Designing a small helical binder for an Acidobacteriota class II aldolase/adducin family protein

A tryptophan on a strand, close to glycine-rich loops and several acidic side chains, is the most distinctive residue of this site. The target is a class II aldolase/adducin family protein from Acidobacteriota, and the binder is an 87-residue miniprotein that meets it with its second and third helices. All structures and outcomes here are model predictions, plausible but untested by experiment.

Target sequence: MGASTARRPAWRLDRRTRTREMTSCHLHRTRLELVSAGARLGQAGLILPGEGNLSVLVDAPGRSIVMTPRGVDKARLDAASLVAVTWPEGDHGQWRRLELPERASTEARMHLAVYEERPGTRAVVHAHPPRVLALAGRGLLPDVALLDEGVELLGGVGWVPALTPGSLRLAQEVATALLDVPACVLERHGAVTVGDSLEEALRRMLLLERLAGLTLEGV

Starting binder: MLEEILELAKKIFAVAPPDSNTAKSTRKLVRRFLRDYDDFRHHGHHGDEEDLRRKANILYTYLKQALRQARRRHRRRRRRRRRRRRR

Predicted starting complex, target first:
Amino acid sequence: MGASTARRPAWRLDRRTRTREMTSCHLHRTRLELVSAGARLGQAGLILPGEGNLSVLVDAPGRSIVMTPRGVDKARLDAASLVAVTWPEGDHGQWRRLELPERASTEARMHLAVYEERPGTRAVVHAHPPRVLALAGRGLLPDVALLDEGVELLGGVGWVPALTPGSLRLAQEVATALLDVPACVLERHGAVTVGDSLEEALRRMLLLERLAGLTLEGV
Amino acid sequence: MLEEILELAKKIFAVAPPDSNTAKSTRKLVRRFLRDYDDFRHHGHHGDEEDLRRKANILYTYLKQALRQARRRHRRRRRRRRRRRRR
């Protein structure tokens, strides 16, 4: 957009210019945080290539998230490849109907359902923690009471029966399970955690797997 | 196990407000389990019994956690009412 002014005095580098620069810096930082979180999930053994998806609600007018694309190794994300999804406020159930960018995660609607139906959520992490899944196969959930941190950061663990990955029904059931607790197990699939920040959602996922390990050991 | 699930749900409903997320989730999950249980009884195969048992164990574990949380929240509500009345 061609602004006409040839020069801007230093005293006129004002709130508007700083706001744009801070918004761009925040979005860049958000993308780098997602790359780091994906790498940390990979390092912890919670995702294999092609598994998992992460998103963060960005501070922008309207409702927008930045999320991982489909078909990539989430432990080796390229910040430029992350996908922005924006959807309008107001209409209940928009997460079901919204036309998604082609590159968005095949489970994007699950993330959108959580954001829409669980106000206050700023990050969603979906991974495939093996010990959590082993417990679920035995008919058990991680016992949050085995650590004070489990009670404090999680409080409890939700359960979602086996449903088709990427389906609208799975997305709805995950959003429902997360209304009362910040973590849930998706039977034969994985787990989802939420947080007020990406770091919190990631910490909850790591803690969930740690509690599952402790539960398997009978402690 | 069905009896134990229903007993836990009953205890949850005694302490959780009816419109709470805990009560809503409990109703939904128990209704789903009862449908699966009823389907098994009318159309079941041997493999379906093992699957139903696994689902029952998971639901039982979830409900035990939910009851503990509901009781903690209930106790906190009672403490807040006592403090307000002493002003």
């Amino acid at each position: 957009m061609g602004a006409s002014t040839a020069r801007r005095p230093a005293w006129r580098l004002d709130r508007r210019t700083r706001t744009r620069e801070m918004t761009s810096c925040h979005l860049h930082r958000t993308r780098l945080e997602l790359v780091s979180a994906g790498a940390r999930l990979g390092q912890a053994g919670l995702i294999l290539p092609g598994e998992g998806n992460l998103s963060v609600l960005v501070d922008a007018p309207g409702r927008s998230i930045v999320m991982t694309p489909r078909g990539v190794d989430k432990a080796r994300l390229d910040a430029a490849s992350l996908v922005a999804v924006t959807w309008p406020e107001g209409d209940h159930g928009q997460w079901r109907r919204l036309e998604l960018p082609e590159r968005a995660s095949t489970e994007a609607r699950m993330h959108l359902a959580v954001y829409e139906e669980r106000p206050g959520t700023r990050a969603v992490v979906h991974a495939h923690p093996p010990r959590v899944l082993a417990l679920a196969g035995r008919g058990l959930l991680p016992d949050v009471a085995l650590l004070d941190e489990g009670v404090e950061l999680l409080g409890g663990v939700g359960w979602v029966p086996a449903l088709t990955p990427g389906s609208l029904r799975l997305a709805q059931e995950v959003a429902t399970a997360l209304l009362d607790v910040p973590a849930c197990v998706l039977e034969r699939h994985g787990a989802v955690t939420v947080g007020d920040s990406l770091e919190e959602a990631l910490r909850r996922m790591l803690l969930l797997e740690r509690l599952a390990g402790l539960t398997l050991e009978g402690v | 196990m069905l009896e134990e699930i229903l007993e836990l749900a009953k205890k949850i409903f005694a302490v959780a407000p009816p419109d709470s997320n805990t009560a809503k989730s409990t109703r939904k999950l128990v209704r789903r389990f009862l449908r699966d249980y009823d389907d098994f009884r009318h159309h079941g195969h041997h493999g379906d019994e093992e699957d139903l048992r696994r689902k029952a164990n998971i639901l039982y574990t979830y409900l035990k956690q939910a009851l503990r949380q509901a009781r903690r929240r209930h106790r906190r509500r009672r403490r807040r009412r006592r403090r307000r009345r002493r002003r």

Every substitution is made in the binder and compared with the baseline, the best design so far.

Round 1. R32E and R54Q change two arginines. Arg32, on helix 2, forms a salt bridge with the target's Glu173 and lies against Pro161, while Arg54, on helix 3, pairs with Glu187 and touches Gly137 and Gly139. The computed effect on binding is negative. The variant has no reliable placement on the target. Losing positive charge opposite the glutamates is a likely cause, though the substitutions cannot be judged separately.

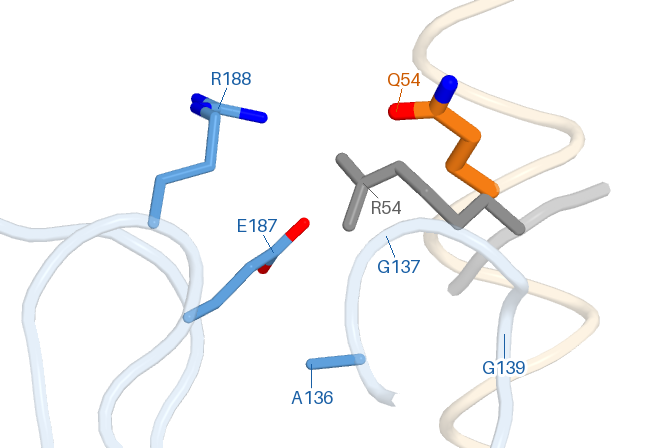
R54Q near the target's Gly137, Gly139 and Glu187, with the old side chain gray, the new one orange and target residues blue. Dashes in these pictures mark polar contacts in a single prediction; the text follows the consensus of the predictions, so the two can differ.

Round 2. I58Y replaces a helix 3 isoleucine that nestles against the target's Ala136, Gly139, Leu141 and Trp159. This binder is predicted to bind more weakly than the baseline. The model cannot place it with confidence; perhaps this largely nonpolar patch accommodates tyrosine's hydroxyl poorly.

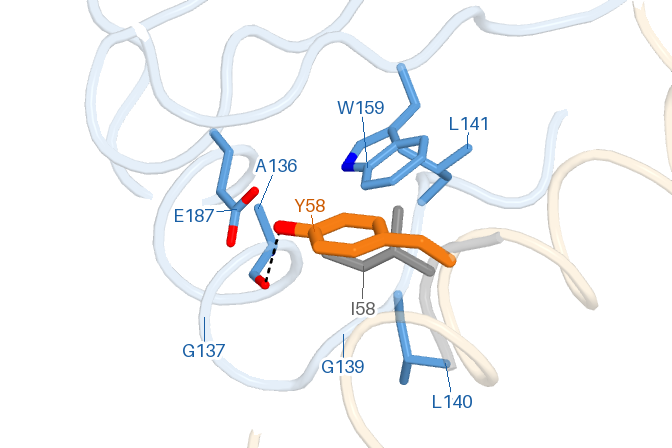
I58Y among the target's Ala136, Gly139, Leu141 and Trp159.

Round 3. R73H changes a helix 3 arginine that forms a salt bridge with the target's Asp180. The variant engages the target less strongly in the model, and its position is uncertain. Histidine, shorter and mostly neutral, probably cannot maintain the ion pair.

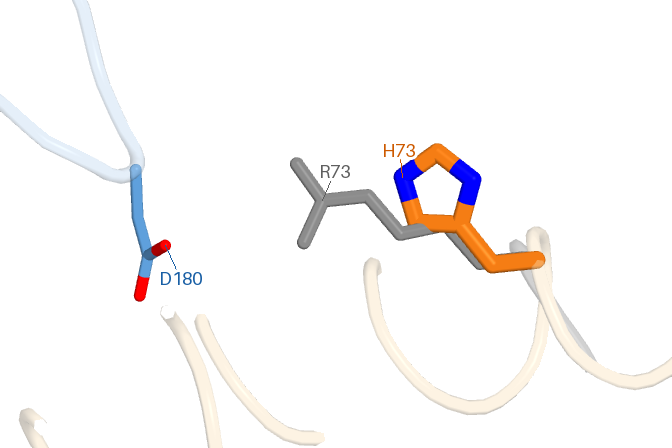
R73H beside the target's Asp180.

Round 4. R72Y alters the neighbouring arginine, which only grazes the target's Val151. With tyrosine here, predicted affinity slips. No dependable complex emerges, and so faint an original contact does not explain the loss.

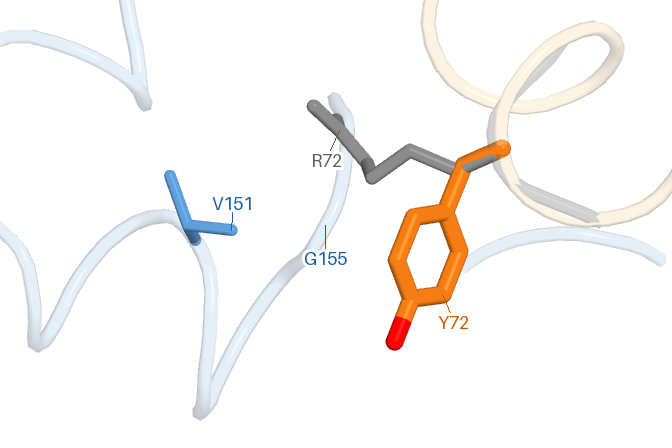
R72Y near the target's Val151 and Gly155, with the variant overlaid on the earlier design's pose.

Round 5. T61Q and Q65T exchange residue types on helix 3, where Thr61 rests on the target's Leu141 and Gln65 hydrogen-bonds to the backbone of Val157. With both in place, the baseline is expected to remain the better binder. The docking is again uncertain. Threonine may be too short to reach Val157, but either substitution could be responsible.

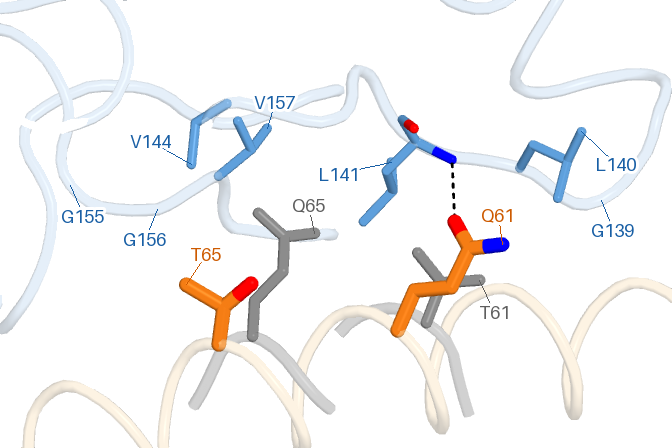
T61Q and Q65T near the target's Leu141, Gly156 and Val157.

Round 6. Q69R replaces a helix 3 glutamine that touches the target's Gly155 and hydrogen-bonds to its backbone. The computed effect on binding is strongly positive, and this variant becomes the baseline. Arg69 still lies against Gly155, but also reaches Val181 and forms a salt bridge with Asp180. Elsewhere, the binder's Arg32 and Arg35 no longer sit near the like-charged target Arg169. Arginine's length and charge probably suit this spot, letting it lie along the loop and still reach the aspartate.

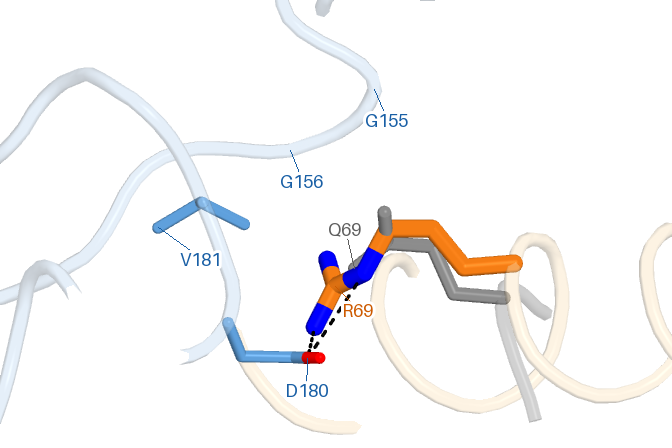
Q69R with the target's Gly155, Asp180 and Val181.

Round 7. I58F and Y62Q come together. In the current baseline, Ile58 contacts the target's Gly139, Leu141 and Trp159 and shares a backbone hydrogen bond with Gly139, while Tyr62 lies over Gly158. This binder is predicted to bind far more strongly, so both substitutions are carried forward with Arg69. Phe58 loses the backbone bond but extends its packing to Ala136 and Leu140. Gln62 touches Gly158 and Trp159 and hydrogen-bonds to the tryptophan's backbone. A nonpolar ring filling the patch and an amide satisfying the strand are both plausible gains, and neither can take sole credit.

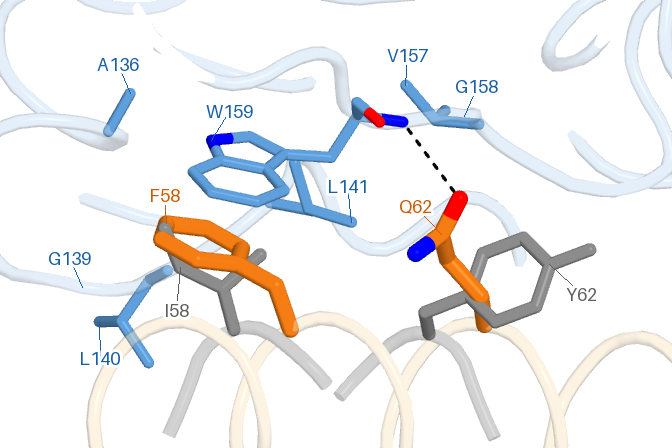
I58F and Y62Q with the target's Ala136, Leu140, Leu141, Gly158 and Trp159.

Round 8. N21R and K28H lie on helix 2, where Asn21 touches the target's Asp180 and Lys28 leans on Thr176 and Leu179. The modelled variant engages the target about as strongly as the baseline and is not kept. Arg21 touches Leu179 and hydrogen-bonds to the backbone of Pro119, but approaches the target's positive Arg118. His28 keeps Thr176, leaves Leu179 and hydrogen-bonds to Glu173. Gains and losses may roughly cancel.

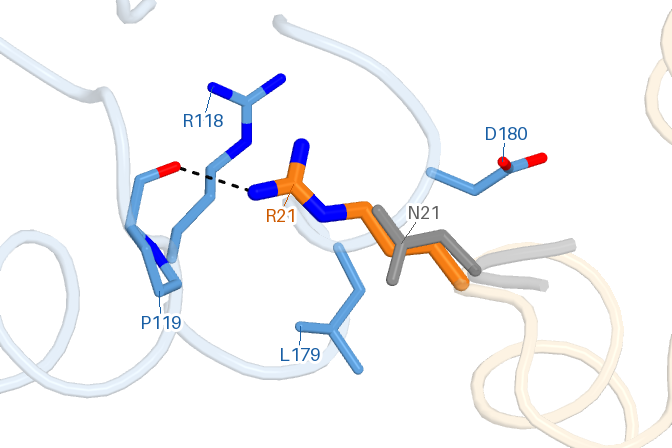
N21R near the target's Arg118, Pro119, Leu179 and Asp180.

Round 9. T22L replaces a helix 2 threonine that sits against the target's Asp180 and hydrogen-bonds to it through both side chain and backbone. Predicted affinity is essentially preserved, and the baseline stays. Leu22 touches Asp180 without those bonds, while the binder's Lys24 gains contact with Leu179. The threonine's bonds may be worth little, since water competes for such partners.

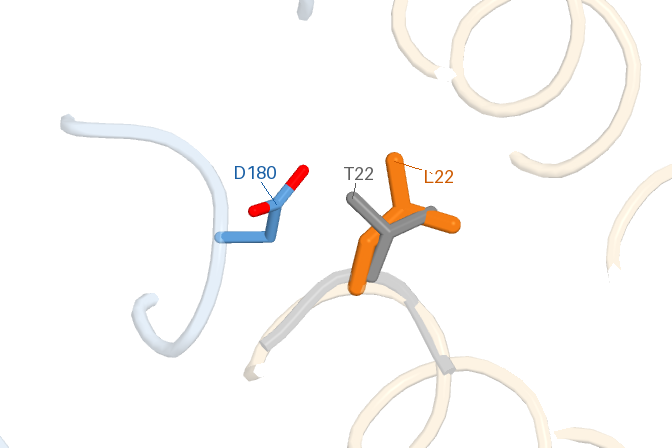
T22L beside the target's Asp180.

Round 10. T22L is now paired with K28H, changing the threonine bonded to the target's Asp180 and the lysine resting on Thr176 and Leu179. If both go ahead, the baseline is expected to be the better binder. Leu22 merely touches Asp180, His28 again trades Leu179 for a bond to Glu173, and the binder's Arg54 loses a hydrogen bond to the backbone of Ala136. Comparison with round 9 points to His28, yet it was tolerated alongside Arg21, so its cost seems to depend on context.

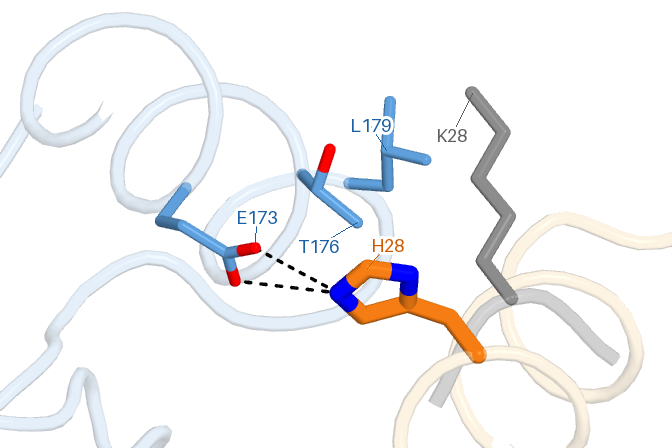
K28H with the target's Glu173, Thr176 and Leu179.

Round 11. T22L and R85P combine the same change opposite the target's Asp180 with one near the end of helix 3, where Arg85 has no lasting target contact. The computed effect on binding is flat, and neither is adopted. Leu22 touches Asp180 and this time retains the backbone bond. Pro85 stays clear of the target, probably too remote for any helix distortion to matter.

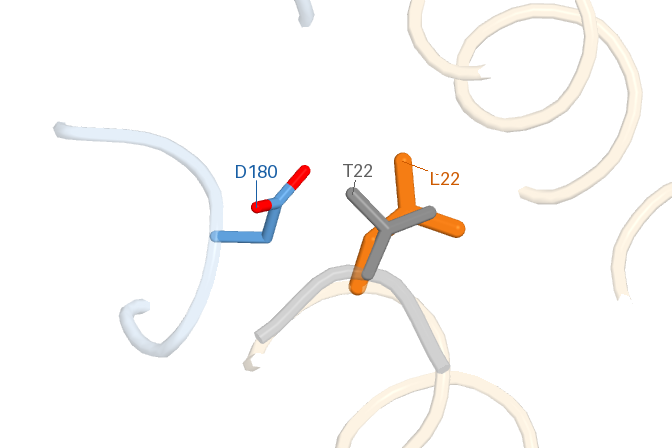
T22L next to the target's Asp180.

Round 12. R32P and F58H replace the arginine paired with the target's Glu173 and the phenylalanine in the patch beside Trp159. This binder is predicted to bind more weakly than the baseline. Pro32 makes no sustained contact. His58 keeps most of the packing and hydrogen-bonds to Trp159, but loses Ala136, as does the binder's Arg54. The missing salt bridge, a proline within a helix and a more polar ring could each contribute.

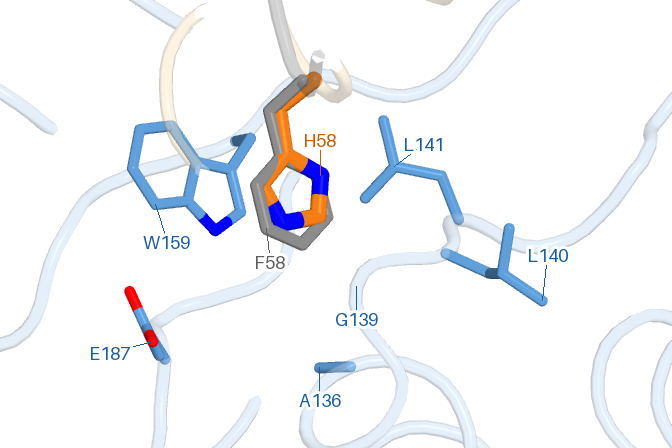
F58H among the target's Ala136, Leu140, Leu141 and Trp159.

Round 13. K11Q changes a helix 1 lysine with no persistent target contact. The modelled variant engages the target about as strongly as the baseline, which stays. Gln11 is also away from the interface, which probably explains the indifference.

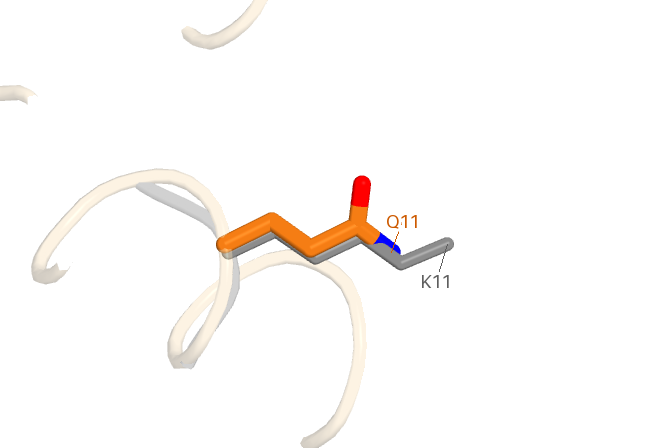
K11Q, with no target residue near enough to be drawn.

Round 14. S25V replaces a helix 2 serine that brushes the target's Thr176, Leu179 and Asp180. With valine here, predicted affinity falls steeply, and the model finds no convincing placement. Light contact need not mean spare room: a branched, nonpolar side chain may crowd a spot where serine just fits.

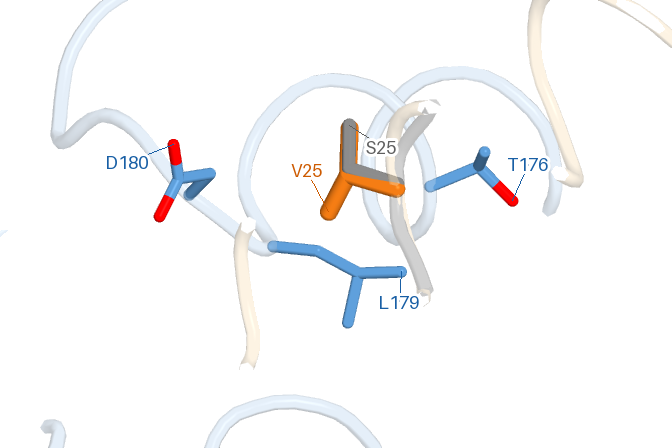
S25V near the target's Thr176, Leu179 and Asp180, with the variant overlaid on the earlier design's pose.

Round 15. F58A and R69Y change the phenylalanine beside the target's Trp159 and the arginine that contacts Gly155, Asp180 and Val181. If both go ahead, the baseline is expected to be by far the better binder. The variant cannot be positioned reliably. Alanine would leave the nonpolar patch largely uncovered and tyrosine cannot form the salt bridge, but this round cannot apportion the loss.

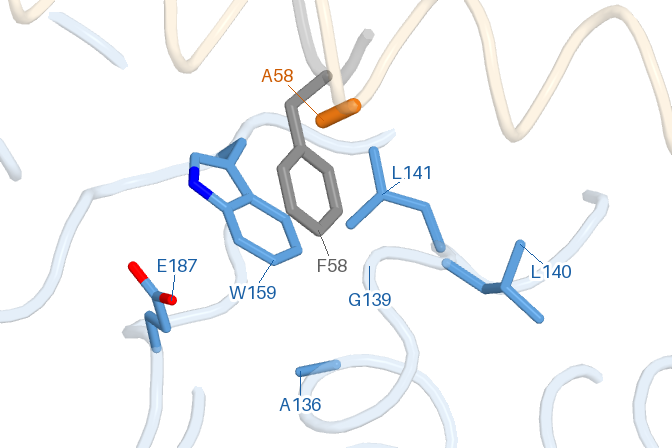
F58A among the target's Ala136, Leu140, Leu141 and Trp159.

Round 16. V15L enlarges a helix 1 valine that makes no regular contact with the target. The computed effect on binding is flat, so the baseline is unchanged. Leu15 likewise stays off the target, and the binder apparently absorbs the extra bulk.

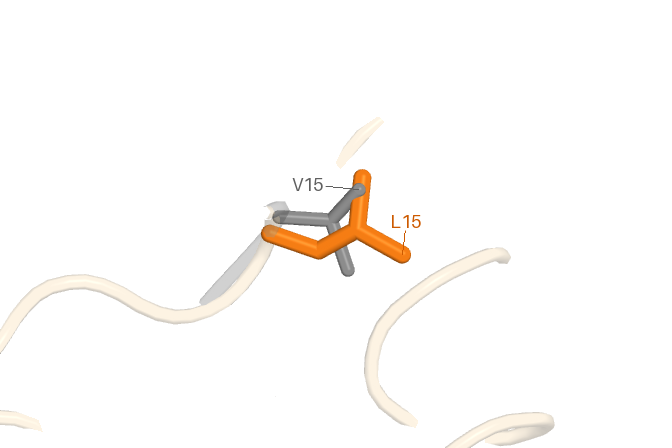
V15L, with no target residue close enough to appear.

Round 17. F58I and R73Y restore the original isoleucine at the target's nonpolar patch and replace an arginine paired with Asp180. This binder is predicted to bind more weakly than the baseline. Ile58 touches only Trp159, Tyr73 has no stable contact, and the binder's Lys55 also leaves Trp159. Thinner packing and the lost salt bridge are both reasonable explanations.

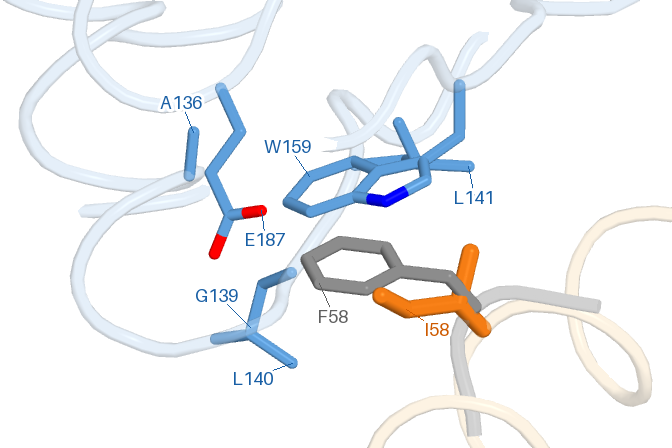
F58I among the target's Ala136, Leu140, Leu141 and Trp159.

Round 18. R69Y alone replaces the arginine that hydrogen-bonds to the target's Gly155 backbone, touches Val181 and pairs with Asp180. The modelled variant engages the target far less strongly than the baseline. The binder shifts: Tyr69 meets Ala145 and Val151 and hydrogen-bonds to Asp148, while the binder's Thr22 loses its hold on Asp180. Arg69 therefore seems to anchor the arrangement. Because this substitution is so costly by itself, round 15 says little about Ala58.

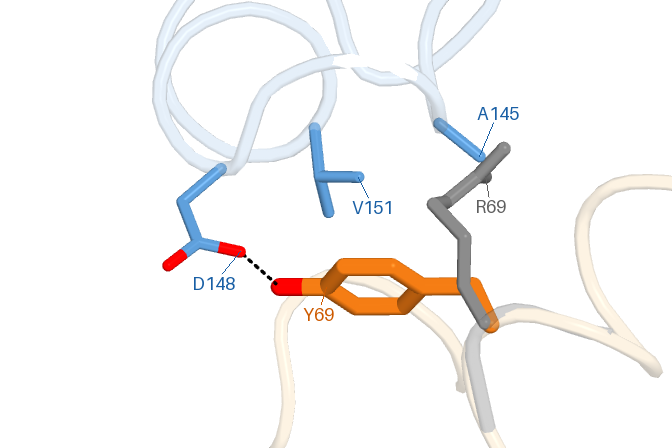
R69Y with the target's Ala145, Asp148 and Val151, with the old binder overlaid on the new pose.

The best design overall is the round 7 baseline, carrying I58F, Y62Q and Q69R. Its interface is modelled with confidence, and it is predicted to bind far better than the starting design.

Final binder: MLEEILELAKKIFAVAPPDSNTAKSTRKLVRRFLRDYDDFRHHGHHGDEEDLRRKANFLYTQLKQALRRARRRHRRRRRRRRRRRRR

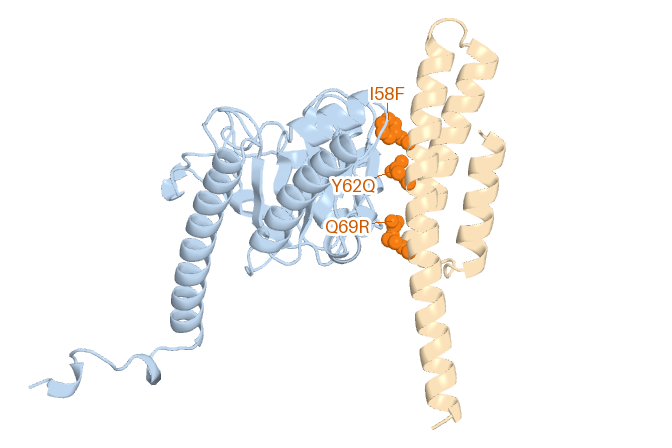
The whole final complex, with the target pale blue, the binder pale orange and the side chains that differ from the start as orange spheres.

The predictions favor a binder whose third helix carries most of the interface. The clearest preference is for arginine at binder position 69, reaching the target's Asp180 past Gly155 and Val181. Next comes the pairing of a nonpolar ring, Phe58, on the patch formed by Ala136, Leu140, Leu141 and Trp159 with an amide, Gln62, bonded to the Trp159 backbone. Binder Gln65 similarly bonds to the backbone of Val157. Arg73 is favored opposite Asp180, and Arg32 and Arg54 appear worth keeping opposite Glu173 and Glu187, although those two were only changed alongside other residues.

On helix 2, the predictions favor keeping Ser25 small and retaining Lys28 against the target's Thr176 and Leu179. Position 22 accepts leucine, and the changes tried at 11, 15 and 85 make little difference. The models argue against tyrosine at 58, 69 or 72, valine at 25, and removing the positive charges that face the target's acidic residues.